Q: What is the target?

A: It is bS6, a protein of the small ribosomal subunit, from Planctomycetota. The site spans a helix, the neighboring strand and a stretch of the acidic tail.

Q: The target sequence is MAERLYECMFLLDSGRYAQDPQGTEKIVQEILERCEAELVVSTPWQEGKLAYEIDGHRKGLHYLTYFKMDASQVTAFARICKLNEVVIRQLLLDHDEKLFSLLTQQVQPPESEESQEEPVAVGAGAEKSSTDDASSTEGDK

The starting nanobody, numbered sequentially, is DVQLQASGGGSVQAGGSLRLSCVASQNISDFYNMGWYRQVPGSQRERVALIGYSNTRYAGSVEGRFTISRDNAKNSIYLQMNNLKPEDSAVYYCRAQYRYSYWGQGTQVTVSS

In silico complex, binder last:
């Protein structure tokens, strides 16, 4: 199995996103499911006017994703994106493990927002129930 | 913020069965990827079973013995574990993914020979 670590910046139809953010995000997740990808993190990145019109769109939402996927799926991924009416463009990059870790950490929410539990959990922090060799996360107390 | 509560672990002899449950604090129907992972002390957490909107996937070591399911009306996912082996002993964690991963507290499964 040749699982690789990918970043994909999607350019999505911003009108659809404004009307149904969750439904638009679900479309991206369904593309990933069809490719048997495991999503690590996703976030809307930036919405705004495009430098030039693309396929009749003058605005778009940049939607950032990081996921794991078998490299054999790359061609299918590109084809599925091109056929999807919500995806205007996509840019798929592969990364080594070190860089992937750094990039995904930069886009994750604060773990301690609710509770932070280390380890044996998480996003890294779950003990507490579950905190032995460390103390952080999970939130319950 | 999403909270997950895992339960159903315990001790069982080899060949036995257990059913793990994971209940979410909010509606799970929009979560793309939910699943079960397990961890033995000193090792990294490993993927056991995933369930998406329409697909399931299993680690090779558990395929045919474990079944993942979801019940969106009860905000829950389950892992039916049959024909358990000592090497299945671990702390099992549930995970839900929307934009980020949310993890439950672990539940210990111990399989004695």
């Amino acid at each position: 199995m040749a699982e690789r670590l990918y970043e994909c910046m999607f350019l999505l139809d911003s009108g659809r996103y404004a009307q149904d953010p969750q439904g638009t995000e679900k479309i991206v997740q369904e593309i990933l499911e069809r490719c048997e990808a495991e999503l690590v993190v996703s976030t809307p990145w930036q919405e705004g006017k495009l430098a030039y019109e693309i396929d009749g769109h003058r605005k778009g939402l940049h939607y950032l994703t990081y996921f794991k996927m078998d490299a054999s799926q790359v061609t299918a991924f590109a084809r599925i994106c091109k056929l999807n009416e919500v995806v205007i463009r996509q840019l798929l990059l592969d990364h080594d493990e070190k860089l992937f870790s750094l990039l995904t950490q930069q886009v994750q929410p604060p773990e301690s927002e609710e509770s932070q539990e280390e380890p044996v959990a998480v996003g890294a922090g779950a003990e507490k129930s579950s905190t032995d060799d460390a103390s952080s996360t999970e939130g319950d107390k | 913020d999403v909270q997950l509560q895992a339960s159903g672990g315990g001790s069982v002899q080899a060949g036995g069965s257990l059913r793990l449950s994971c209940v979410a604090s909010q509606n799970i129907s929009d979560f793309y990827n939910m699943g079960w992972y397990r961890q033995v002390p000193g090792s990294q957490r490993e993927r056991v079973a995933l369930i998406g909107y329409s697909n399931t996937r299993y680690a090779g070591s558990v395929e045919g013995r474990f079944t993942i399911s979801r019940d969106n009306a009860k905000n829950s996912i389950y892992l039916q574990m049959n024909n358990l082996k000592p090497e299945d002993s671990a702390v099992y964690y549930c995970r839900a993914q929307y934009r980020y991963s949310y993890w439950g507290q672990g539940t210990q499964v111990t399989v004695s020979s």

What kind of evidence do we have?

A: All structures and binding effects here are computed, and none is measured.

Q: What does Asn33→Gln do in the binder's CDR1?

A: Predicted affinity increases, and this variant becomes the incumbent. Asn33 has no steady contact, whereas the longer Gln just reaches target Ala37, Glu38 and Leu39. The pose also shifts, letting binder Tyr32 hydrogen-bond to target Glu25, so the benefit may be partly indirect.

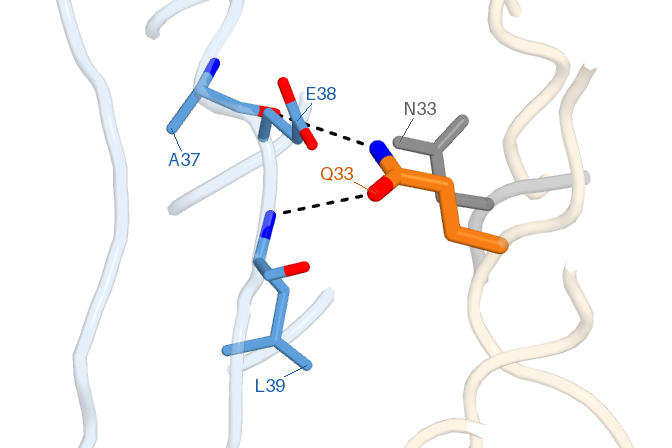
Asn33→Gln near Ala37, Glu38 and Leu39, with the old side chain gray, the new one orange and target residues blue. Dashes in these pictures mark polar contacts in a single prediction; the text follows the consensus of the predictions, so the two can differ.

Q: And Tyr100→Gly in CDR3?

A: Computed binding is about level, so the incumbent stays. Tyr packs against target Val41, Val107, Gln108 and Pro109, while Gly only grazes the area. A new contact between binder Trp103 and target Gln116 may compensate.

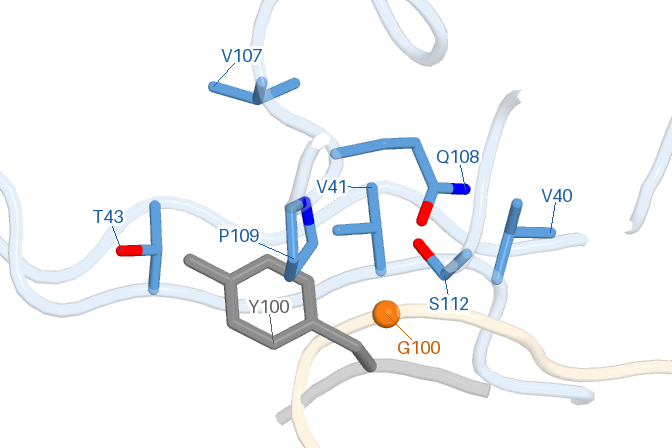
Tyr100→Gly near target Val41, Val107, Gln108 and Pro109.

Q: What about Tyr53→Glu + Asn55→Val + Arg99→Leu?

A: The calculation strongly disfavors it, and finds no reliable pose. In the incumbent, Tyr53 rests on target Lys26, Asn55 brushes Glu33, and Arg99 forms a salt bridge with Glu25. Losing that bridge while adding acid near an acidic helix could hurt, but the effects cannot be separated.

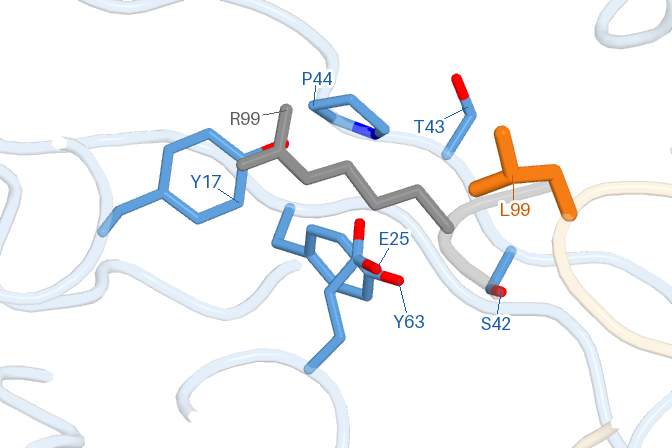
Arg99→Leu near target Glu25, Ser42 and Pro44.

Q: Arg95→Asn alone, in CDR3?

A: This variant is far less likely to bind, by the model, and has no convincing pose. Arg95 pairs with target Glu38 and hydrogen-bonds to the backbone of Leu39. Short, neutral Asn presumably supplies neither the reach nor the charge.

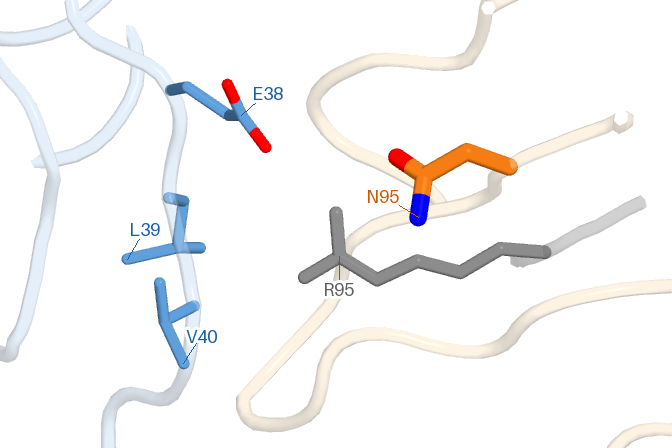
Arg95→Asn beside target Glu38, Leu39 and Val40.

Q: How does Gly52→Ala + Asn55→Leu + Arg57→Glu fare in CDR2?

A: Computed binding goes down sharply, and the placement becomes uncertain. Gly52 and Asn55 originally skim target Glu33, and Arg57 hydrogen-bonds to the backbone of Glu36. Reversing a charge beside these glutamates is a plausible cause, though not an isolated one.

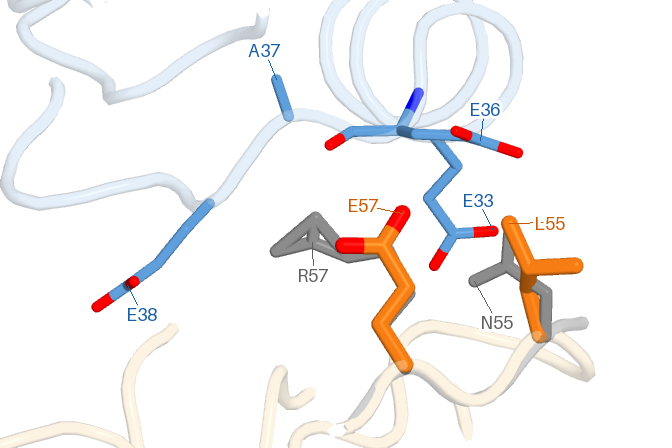
Asn55→Leu and Arg57→Glu laid onto the incumbent's pose, near target Glu33, Glu36, Ala37 and Glu38.

Q: Tyr98→Val in CDR3?

A: Predicted affinity hardly changes, and the incumbent stands. Tyr only lightly touches target Glu25, Leu39 and Ser42, and Val is similarly peripheral, suggesting that the ring contributes little here.

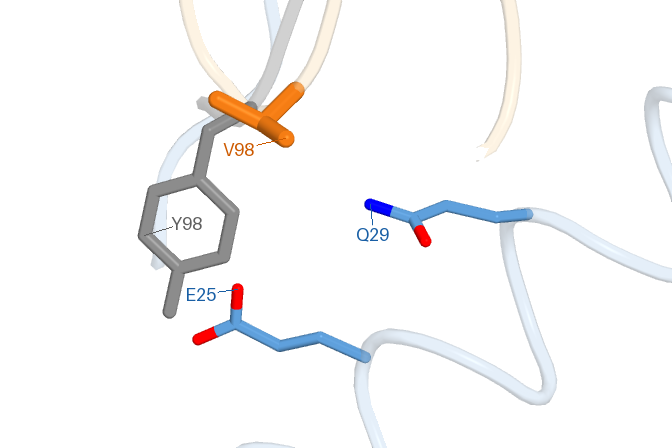
Tyr98→Val near target Glu25 and Gln29.

Q: What happens with Arg57→Tyr?

A: It is predicted to impair binding. Arg packs on target Glu36 and hydrogen-bonds to its backbone, while Tyr scarcely meets it. A flexible, positive side chain seems better suited to this acidic loop.

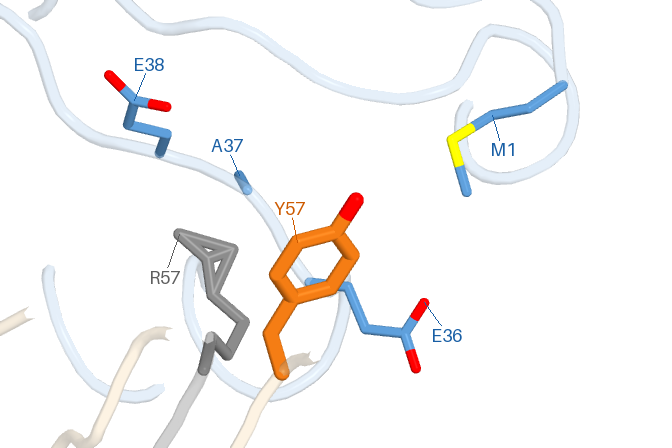
Arg57→Tyr near target Glu36, Ala37 and Glu38.

Q: And Tyr53→Ser + Arg95→Tyr + Tyr100→Trp?

A: Predicted affinity decreases steeply, with no dependable pose. The substitutions remove the ring lying on target Lys26, take away Arg95's bridge to Glu38, and enlarge the ring beside Pro109. Given the Asn95 result, losing Arg95 could be enough, though the others may contribute.

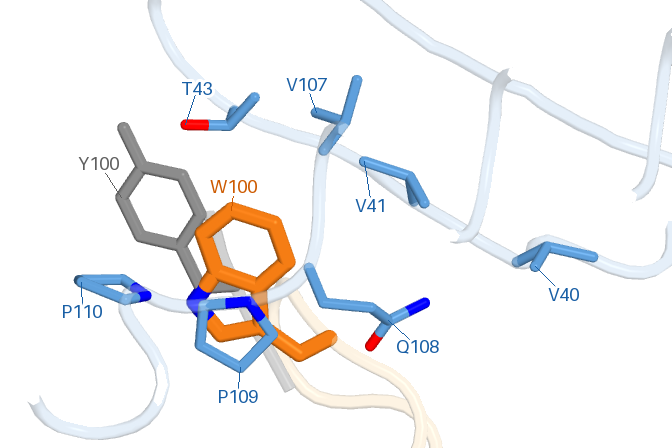
Tyr100→Trp near target Val41, Val107, Gln108 and Pro109.

Q: Leu50→Phe + Tyr53→Arg + Tyr102→Trp?

A: The calculation disfavors this combination. Arg53 hydrogen-bonds to target Gln29 but puts a positive charge beside Lys26, where Tyr used to pack. Phe50 grazes target Glu36 and Ala37 instead of Glu38, and position 102 makes no steady contact either way. Repulsion may be part of the cost.

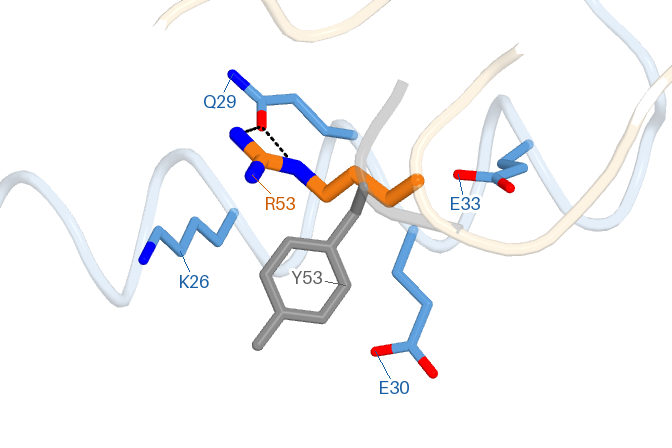
Tyr53→Arg near target Lys26, Gln29, Glu30 and Glu33.

Q: What does Gly52→Ser do?

A: Computed binding stays much the same, as does the incumbent. Ser adds packing and a hydrogen bond to target Glu33, which Gly only skims. However, binder Tyr32, Tyr53 and Gln97 lose hydrogen bonds as the pose moves, so gains and losses may cancel.

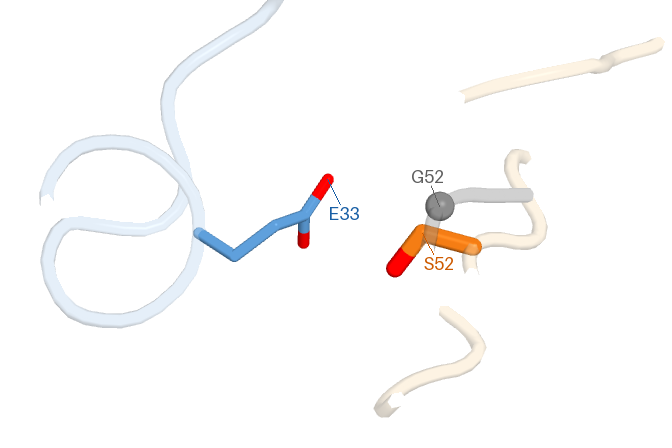
Gly52→Ser beside target Glu33.

Q: And Tyr98→Phe?

A: By the model, it is about as likely to bind, and it is not kept. Phe packs on target Glu25 and Gln29 more closely than Tyr, but binder Tyr32 loses its contacts with those same residues, which looks like an even trade.

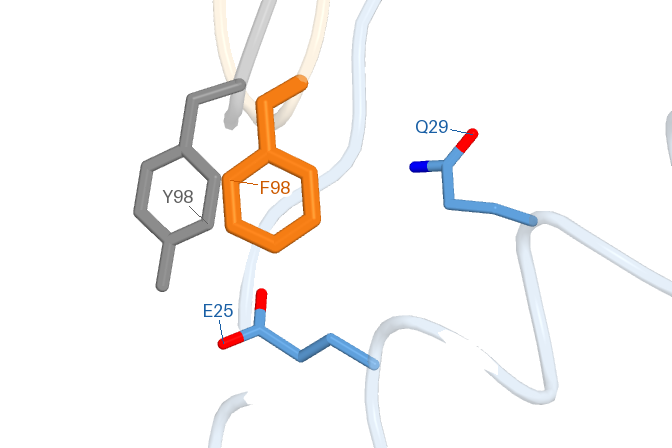
Tyr98→Phe near target Glu25 and Gln29.

Q: Leu50→Ala, in CDR2?

A: Predicted affinity decreases. Leu just touches target Glu38, and Ala has no steady contact. In the shifted pose, binder Arg47 loses a salt bridge to target Glu3, although Arg57 gains one to Glu36. The smaller side chain may leave a gap.

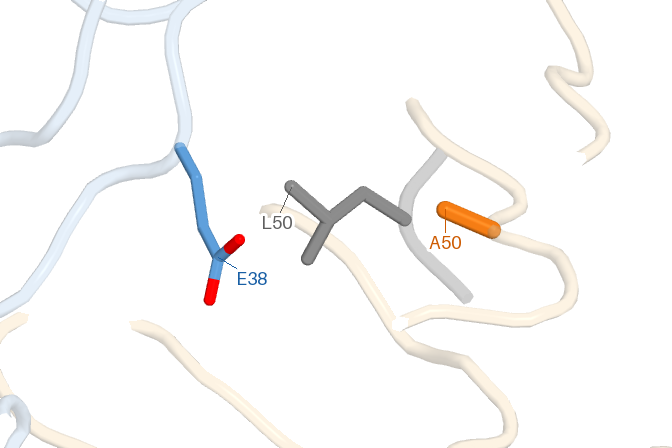
Leu50→Ala near target Glu38.

Q: And Leu50→Met?

A: Computed binding goes up substantially, making this the new incumbent. Met packs against target Glu38, probably because its unbranched chain reaches where Leu and Ala cannot. Binder Gln33 also settles onto target Leu39, and Tyr53 onto Glu30.

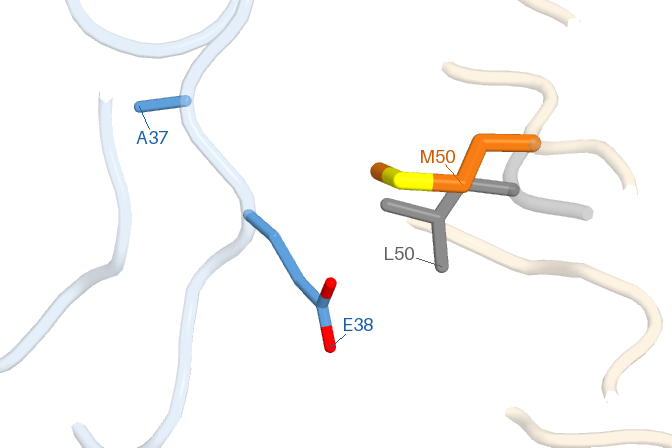
Leu50→Met near target Ala37 and Glu38.

Q: On that background, what about Tyr100→Arg?

A: This variant is less likely to bind, by the model. Arg forms a salt bridge with target Glu111 but gives up Tyr's packing on Val41, Gln108 and Pro109. Since Gly was tolerated earlier, lost packing does not clearly explain the drop.

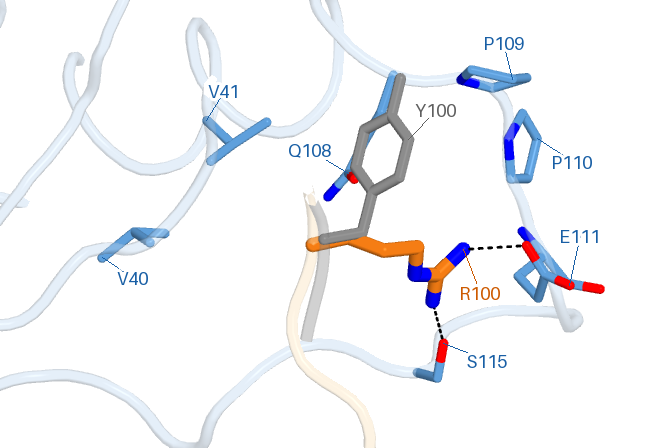
Tyr100→Arg near target Val41, Gln108, Pro109 and Glu111.

Q: Arg95→Pro?

A: It is predicted to impair binding severely, and no trustworthy pose emerges. Pro cannot reproduce Arg's salt bridge to target Glu38 or its hydrogen bond to Leu39, and it may also distort the binder's backbone.

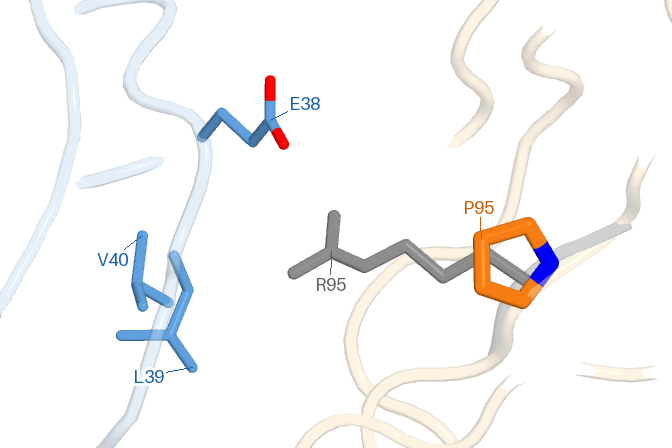
Arg95→Pro laid onto the incumbent's pose, near target Glu38, Leu39 and Val40.

Q: What about Tyr32→Ile in CDR1?

A: Computed binding goes down a long way. Ile still packs on target Gln29 and Leu39 but lacks Tyr's hydrogen bond to Glu25, a residue that binder Tyr98 now engages. Either the hydroxyl or the flat ring could be what is missed.

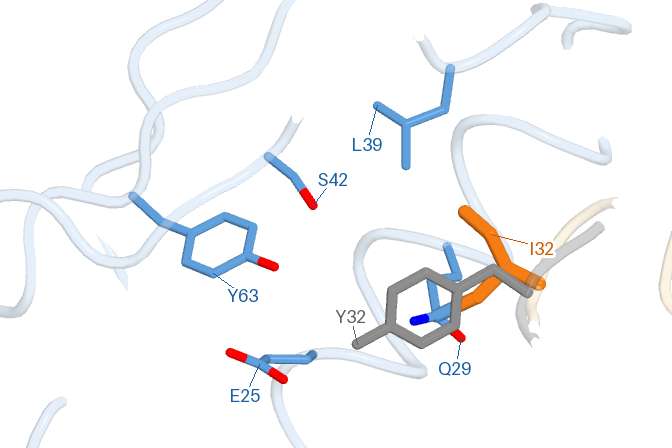
Tyr32→Ile near target Glu25, Gln29 and Leu39.

Q: And Tyr32→Phe + Tyr100→Arg + Ser101→Thr?

A: The calculation favors this variant, and it replaces the incumbent. Phe32 packs on target Gln29, Glu33 and Leu39 while Tyr98 again bonds to Glu25, suggesting that Ile lacked the ring more than the hydroxyl. Arg100 bridges to target Glu111 and hydrogen-bonds to Gln108 and the Pro109 backbone. Thr101 hydrogen-bonds to the backbone of target Val40, which Ser only brushed. Arg100 alone was disfavored, so context appears to matter, and no single substitution can take the credit.

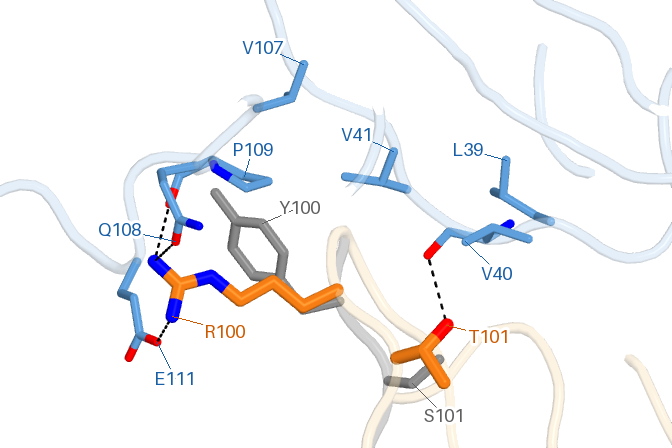
Tyr100→Arg and Ser101→Thr near target Val40, Gln108, Pro109 and Glu111.

Q: Which design is best overall?

A: The one carrying Tyr32→Phe + Asn33→Gln + Leu50→Met + Tyr100→Arg + Ser101→Thr. Its predicted binding is far better than the start's, and its interface is modelled with confidence.

Its sequence is DVQLQASGGGSVQAGGSLRLSCVASQNISDFFQMGWYRQVPGSQRERVAMIGYSNTRYAGSVEGRFTISRDNAKNSIYLQMNNLKPEDSAVYYCRAQYRRTYWGQGTQVTVSS

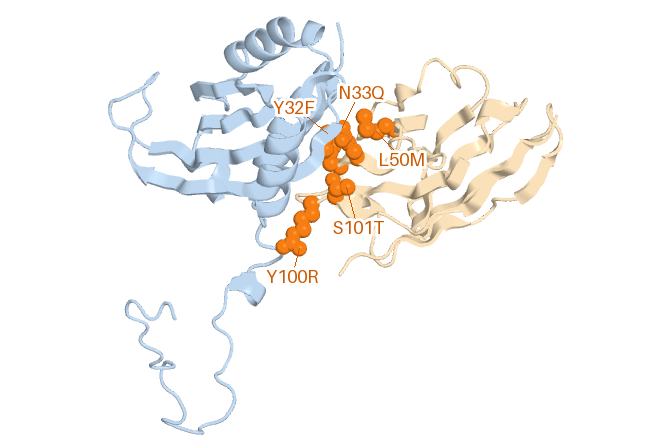
The final complex, with the target pale blue, the binder pale orange and side chains that differ from the start as orange spheres.

Q: What does this target want from a binder?

A: The predictions favor a binder that surrounds target Glu38, with Arg95 supplying charge and flexible Met50 supplying packing. They also favor an aromatic ring at binder position 32 against target Gln29 and Leu39, Gln33 reaching the target's backbone, and Arg57 beside target Glu36. Binder Tyr53 and Arg99 keep their contacts with the helix, though neither is tested alone. Positions 52 and 98 tolerate the single substitutions tried, while Arg100 is favored only together with Phe32 and Thr101.

The calculations argue against replacing Arg95 or Arg57, shrinking position 50, or removing the ring at 32. Less certainly, they discourage acidic side chains facing the target's glutamates and a positive one beside its Lys26.